# Side-chain substitutions in a minibinder against a transcriptional repressor

An exposed β-strand offers backbone hydrogen bonds to almost any partner strand, so a selective binder must also fit the side chains around it. On this target, a transcriptional repressor, those mixed hydrophobic groups with charged ones.

Target sequence: METTAGPHAEPDWPTQLRAHALRVTRPRTQVLGAVREHPHASADEVHRAVRVGLPEISLQSVYVVLADLERHGLIRRIDVPASPARYETRTGDNHHHAQCVRCHRIVDVDCVVGSAPCLAPGSATGMTVLSADVLFRVICADCRENGPDSTTRAPLHVSTKE

Starting binder: SLEYLSALATIRAGDQVFVVEMPPSPSEEELIRLFVRAVERLRSGELTLEEFFEEMRRIARRFGMEEGPPEEFERNGRRWRVRRFRR

This is the structural model for those sequences.
Amino acid sequence: METTAGPHAEPDWPTQLRAHALRVTRPRTQVLGAVREHPHASADEVHRAVRVGLPEISLQSVYVVLADLERHGLIRRIDVPASPARYETRTGDNHHHAQCVRCHRIVDVDCVVGSAPCLAPGSATGMTVLSADVLFRVICADCRENGPDSTTRAPLHVSTKE
Amino acid sequence: SLEYLSALATIRAGDQVFVVEMPPSPSEEELIRLFVRAVERLRSGELTLEEFFEEMRRIARRFGMEEGPPEEFERNGRRWRVRRFRR
């Protein structure tokens, strides 16, 4: 077993990439790190974070990297019909998501029934199912308490303080 | 605490995206449980896609809901098919 130090340590991205049949590149490791540090980030937000270490990387390249990482099972894509896709590195369990219809923030929702293991032998007969996900549309506590007229945007920065 | 407005299942299959939406209320925890369980059974391969839609219709009937008009559109090179249930 490949051991990473403690529960707060960043995964060994080169090892993870090779285990999922991807060549190790700096854009891929940087995007993985950005998605881990910014759960539920959009591609634009990932791009902004990755540009700190790769100033010349284009948004288009970030989309390509995200698509490859998702296809190879390293990240999970969260689709909402009227919203940009979001991404996370949490892939190995049976969790769900809730999105506030007011502020558009996404939070993780652990299994509401508390017991269903995610043992996936692959799809049965018929059309091949690539993914199946639950999203709850909610009003979060902040927006409910502050009301629609007080929905000044959440802080624009995630932890980029000087 | 969250105020739940709806539950959506989003399924990617081939070049298509299917969306199923049901409007659970806070008093319908059993509806939410059955909805989530059906999605988990689809994800695990226990249900085929067709069996999943039958299960969703069964759940909807149990809670007095009917399937609304189908919605279809194209986004990002994929065909989206949205099925909203309502009372």

The 87-residue binder paired its first strand with target residues Leu130 to Ile139 and laid its first helix alongside. Every structure and binding verdict here came from prediction, not measurement.

## Design 1: L2F+Y4W

Variant L2F+Y4W was predicted to be affinity-preserving and was not kept. Binder Phe2 met target Val138 and Cys140 as leucine had, while Trp4 retained target Phe136 but lost Val138. The larger side chains found no new partners.

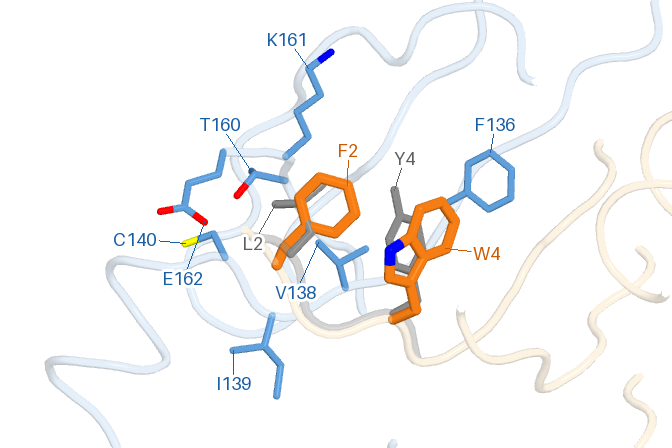
L2F+Y4W near target Phe136, Val138 and Cys140, with old side chains gray, new ones orange and target residues blue. Dashes in these pictures mark polar contacts in a single prediction; the description keeps to bonds found in a majority of the models.

## Design 2: E40M+R78E

The model suggested that E40M+R78E raised affinity, and it became the parent sequence. In the binder helix, Glu40 had hydrogen-bonded to target Asn94; Met40 instead lay against target His96. Binder position 78 made no persistent contact either way. Methionine packing on the histidine ring was a plausible explanation, though neither substitution was tested alone.

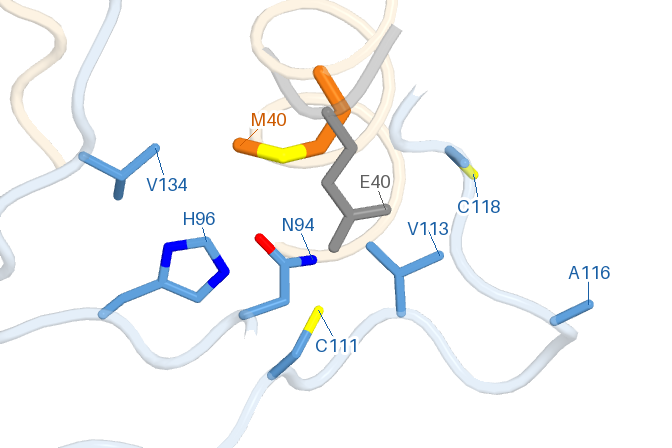
E40M near target Asn94 and His96.

## Design 3: L2K+E3L+R37I

The L2K+E3L+R37I variant was modelled to engage the target about as strongly as the parent sequence, which stayed. Binder loop positions 2 and 3 kept their contacts despite changing charge, and helix residue Ile37 only grazed target Val113.

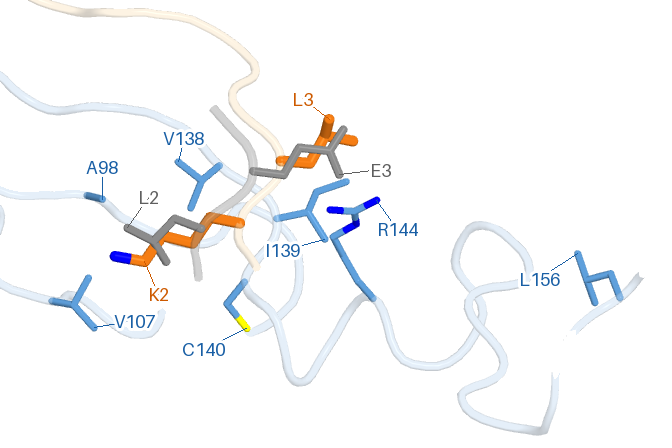
L2K+E3L near target Val138, Ile139 and Arg144.

## Design 4: I11V+R75Q

The prediction for I11V+R75Q read as probably a neutral change, and it was set aside. Binder strand residue Val11 kept target Ala132 and added Val129. On the binder's third strand, Gln75 brushed target Ala82 and Ser83, little more than arginine had managed.

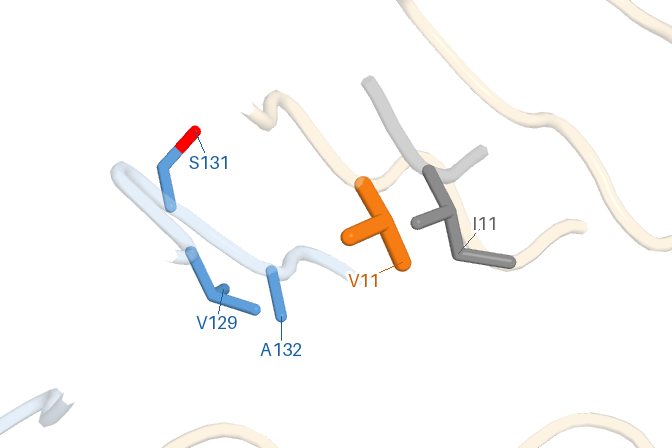
I11V near target Val129 and Ala132.

## Design 5: L8A+A9K

Variant L8A+A9K was predicted to be sharply affinity-lowering and was dropped. Binder Leu8 had touched target Pro81 and paired its backbone with Leu135, while binder Ala9 skimmed target Asp133. The variant could not be placed reliably, so its contacts offered no explanation.

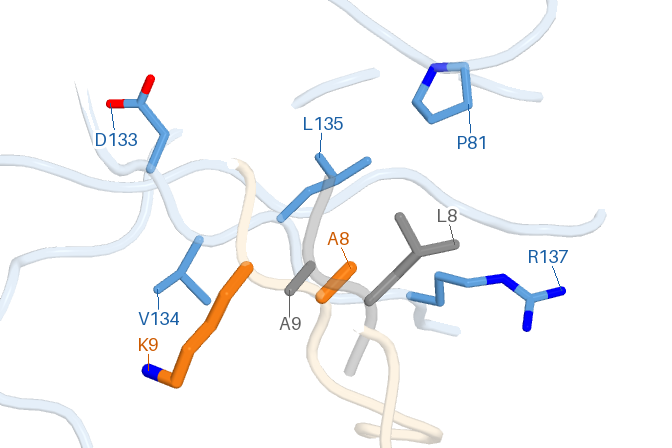
L8A+A9K near target Pro81, Asp133 and Leu135.

## Design 6: S6A+R75Q

The model put affinity higher after S6A+R75Q, making this the parent sequence. Binder Ala6 replaced serine's side-chain hydrogen bond to target Arg137 with packing and kept the backbone pairing. Binder Gln75 now hydrogen-bonded to the backbone of target Ala82 and Ser83, a natural role for an amide. R75Q had brought no gain alongside I11V, so the benefit may have needed Ala6.

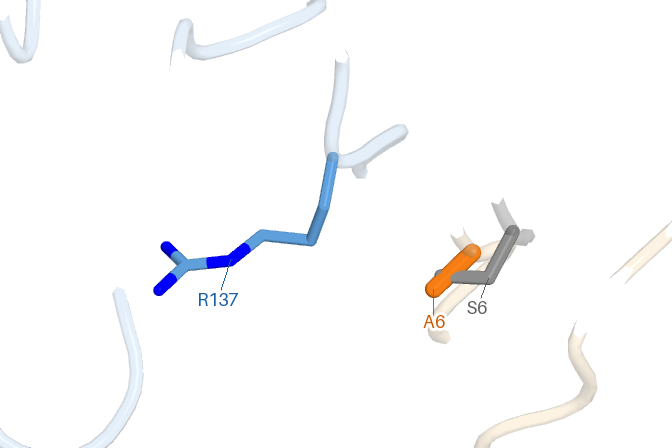
S6A beside target Arg137.

## Design 7: L8Q+R43M+Q75R

The L8Q+R43M+Q75R variant was computed to engage the target far less strongly than the parent sequence and was discarded. Binder Gln8 lost leucine's packing against target Leu135 and Arg137. Binder Met43 gave up hydrogen bonds to target Asn94 and Ala132, and Arg75 those to target Ala82 and Ser83. Any of these losses could have contributed.

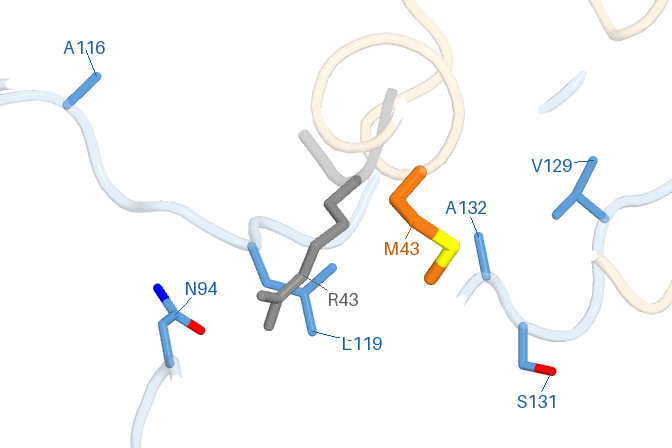
R43M near target Asn94, Ser131 and Ala132.

## Design 8: E3D+L5E

The computed label for E3D+L5E was probably neutral, leaving the parent sequence unchanged. Binder Asp3 gained a salt bridge to target Arg144, while Glu5 lost target Val101 but preserved strand pairing with Arg137. Gain and loss may have cancelled.

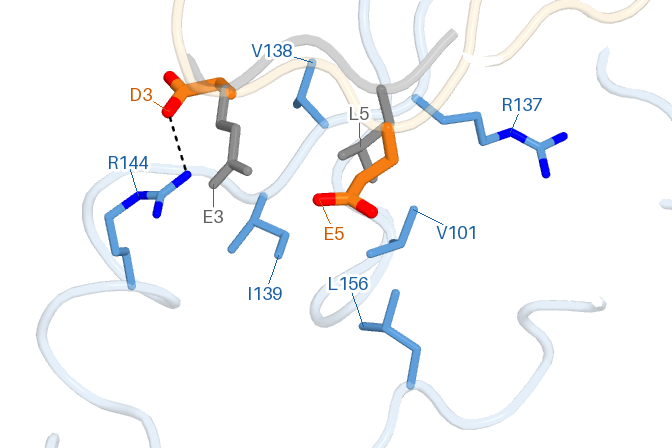
E3D+L5E near target Val101, Arg137 and Arg144.

## Design 9: T10I+R43K+F73Y

Variant T10I+R43K+F73Y was predicted to be affinity-enhancing and became the parent sequence. Binder Ile10, β-branched like threonine but nonpolar, kept the backbone bond to target Asp133 and added packing against Asp79, Pro81 and Leu135. Binder Tyr73, with its added hydroxyl, traded packing for a hydrogen bond to the target Ala82 backbone. Binder Lys43 lost arginine's hydrogen bonds but reached target Leu119. The three contributions could not be separated.

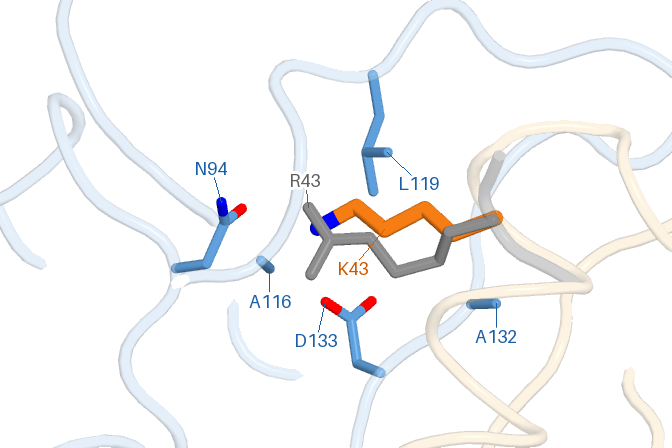
R43K near target Asn94, Leu119 and Ala132.

## Design 10: L5V+Q75Y

The model suggested that L5V+Q75Y left affinity about where it was, so neither was retained. The shorter binder Val5 lost target Val101, and Tyr75 rested against target Ala82 and Ser83 without glutamine's hydrogen bonds. New bonds from binder Glu3 and Lys43 perhaps compensated.

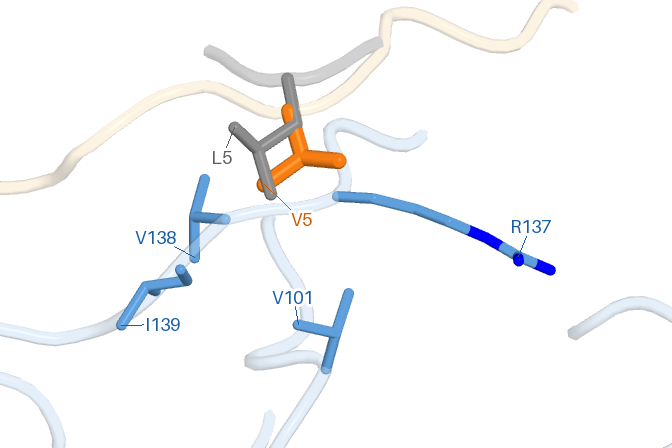
L5V near target Val101, Val138 and Ile139.

## Design 11: R12M+V36A

The R12M+V36A variant was expected to engage the target much more weakly than the parent sequence and was dropped. Binder strand residue Arg12 had formed a salt bridge with target Asp79, and helix residue Val36 had nestled among target His96, Val113 and Val134. Removing charge and bulk may have undermined both sites, but no dependable pose emerged to show it.

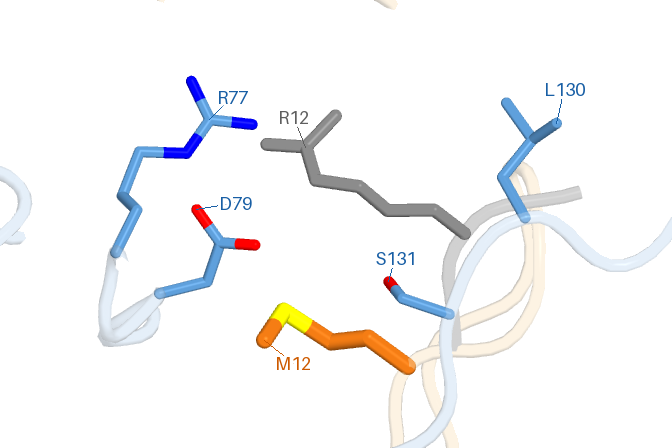
R12M, laid onto the parent sequence's pose, near target Arg77 and Asp79.

## Design 12: R33K+V36G

Prediction marked R33K+V36G as probably a worse binder, and it was not kept. Binder Gly36 lost all of valine's packing, Lys33 only skimmed target Val113 where arginine had packed, and binder Met40 left target His96. Glycine may also have loosened the helix.

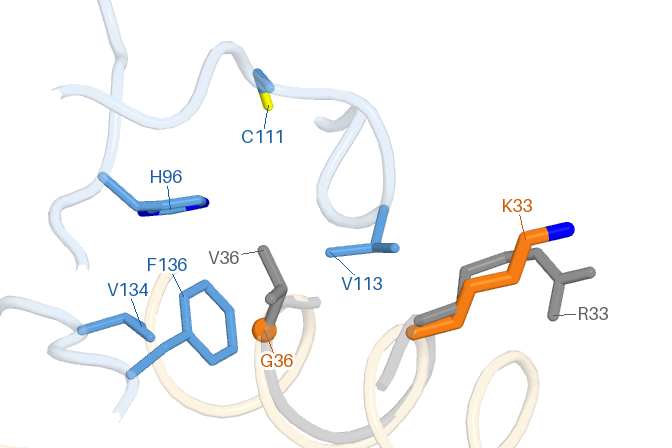
R33K+V36G near target His96, Val113 and Val134.

## Design 13: I10R+I32V+S44Q

Variant I10R+I32V+S44Q was predicted to be strongly affinity-lowering and was rejected. Binder Arg10 gained a salt bridge to target Asp133, but both it and binder Leu8 lost target Pro81. In the helix, Val32 still touched target Phe136, and position 44 moved from target Leu119 to Ala116. Placing a charge amid nonpolar packing may have cost more than the bridge repaid.

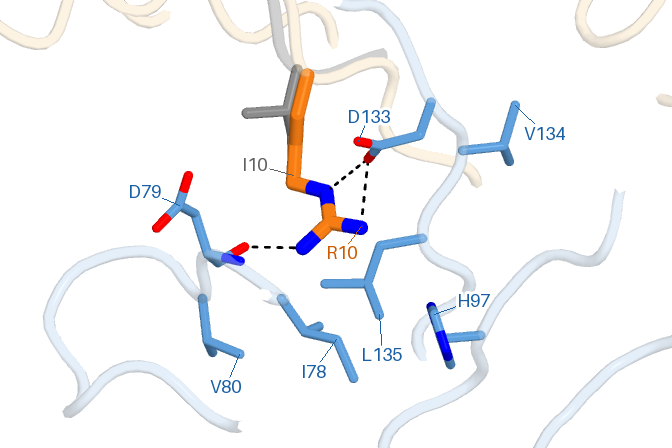
I10R near target Asp79, Asp133 and Leu135.

## Design 14: E3K+I10V+R12E

The model put affinity lower after E3K+I10V+R12E, and the parent sequence stood. Binder Val10 lost target Asp79 and Leu135. Binder Glu12 bridged to target Arg77 but faced a like charge in Asp79, reversing arginine's situation. Backbone pairing between binder Lys3 and target Ile139 apparently did not make up the difference.

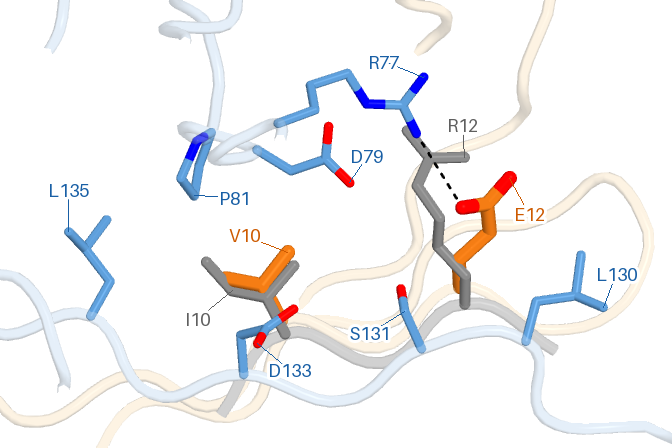
I10V+R12E near target Arg77, Asp79 and Leu135.

## Design 15: L8F+R33N+L42G

L8F+R33N+L42G was labelled by prediction as probably a weaker binder and was not adopted. Binder Phe8 kept leucine's partners, but in the helix Asn33 lost target Val113, and Gly42 lost target Val129 and Ala132. The helix losses seemed the likelier cause.

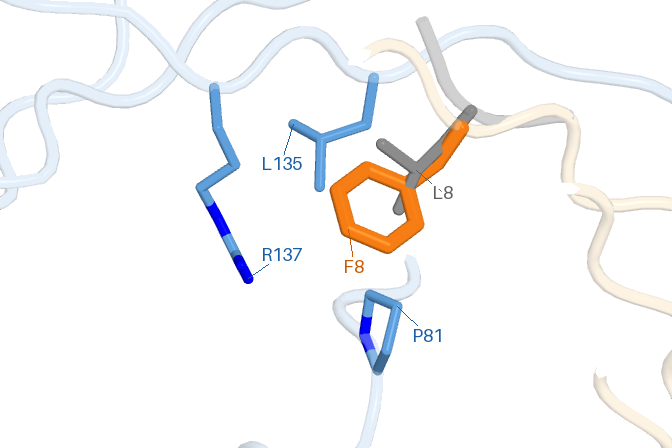
L8F near target Pro81, Leu135 and Arg137.

## Carried forward: S6A+T10I+E40M+R43K+F73Y+R75Q+R78E

Design 9 was best overall, with a confidently modelled interface and predicted binding far better than the start.

Final binder: SLEYLAALAIIRAGDQVFVVEMPPSPSEEELIRLFVRAVMRLKSGELTLEEFFEEMRRIARRFGMEEGPPEEYEQNGERWRVRRFRR

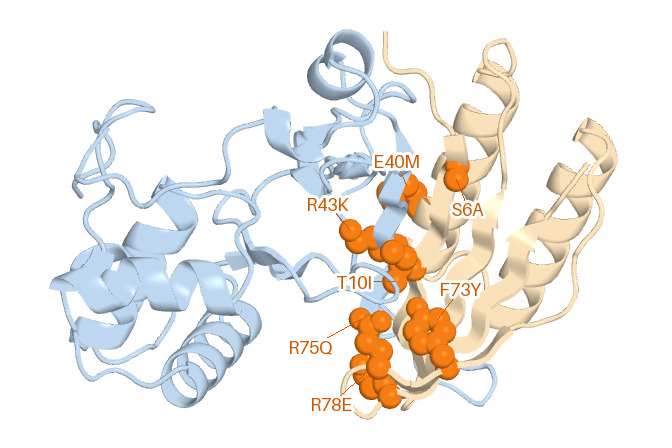
The final complex, with the target pale blue, the binder pale orange and substituted side chains as orange spheres.

The predictions favored a binder strand paired along the target's edge, carrying small Ala6 against target Arg137 and hydrophobic Leu8 and Ile10 against target Pro81 and Leu135. Binder Arg12 supplied a positive charge beside target Asp79. On the helix, they favored nonpolar Val36 and Met40 near target His96, and Leu42 against target Val129 and Ala132. Binder Tyr73 and Gln75 offered hydrogen bonds to the loop around target Ala82, although tyrosine was tolerated at 75.

Binder positions 2 to 5 accepted varied chemistry without predicted gain. Combinations to avoid included those that shrank binder positions 36 or 42, made position 8 small or polar, shortened or charged position 10, or removed the positive charge at 12. Because substitutions always came in groups, these single-position preferences remained inferences.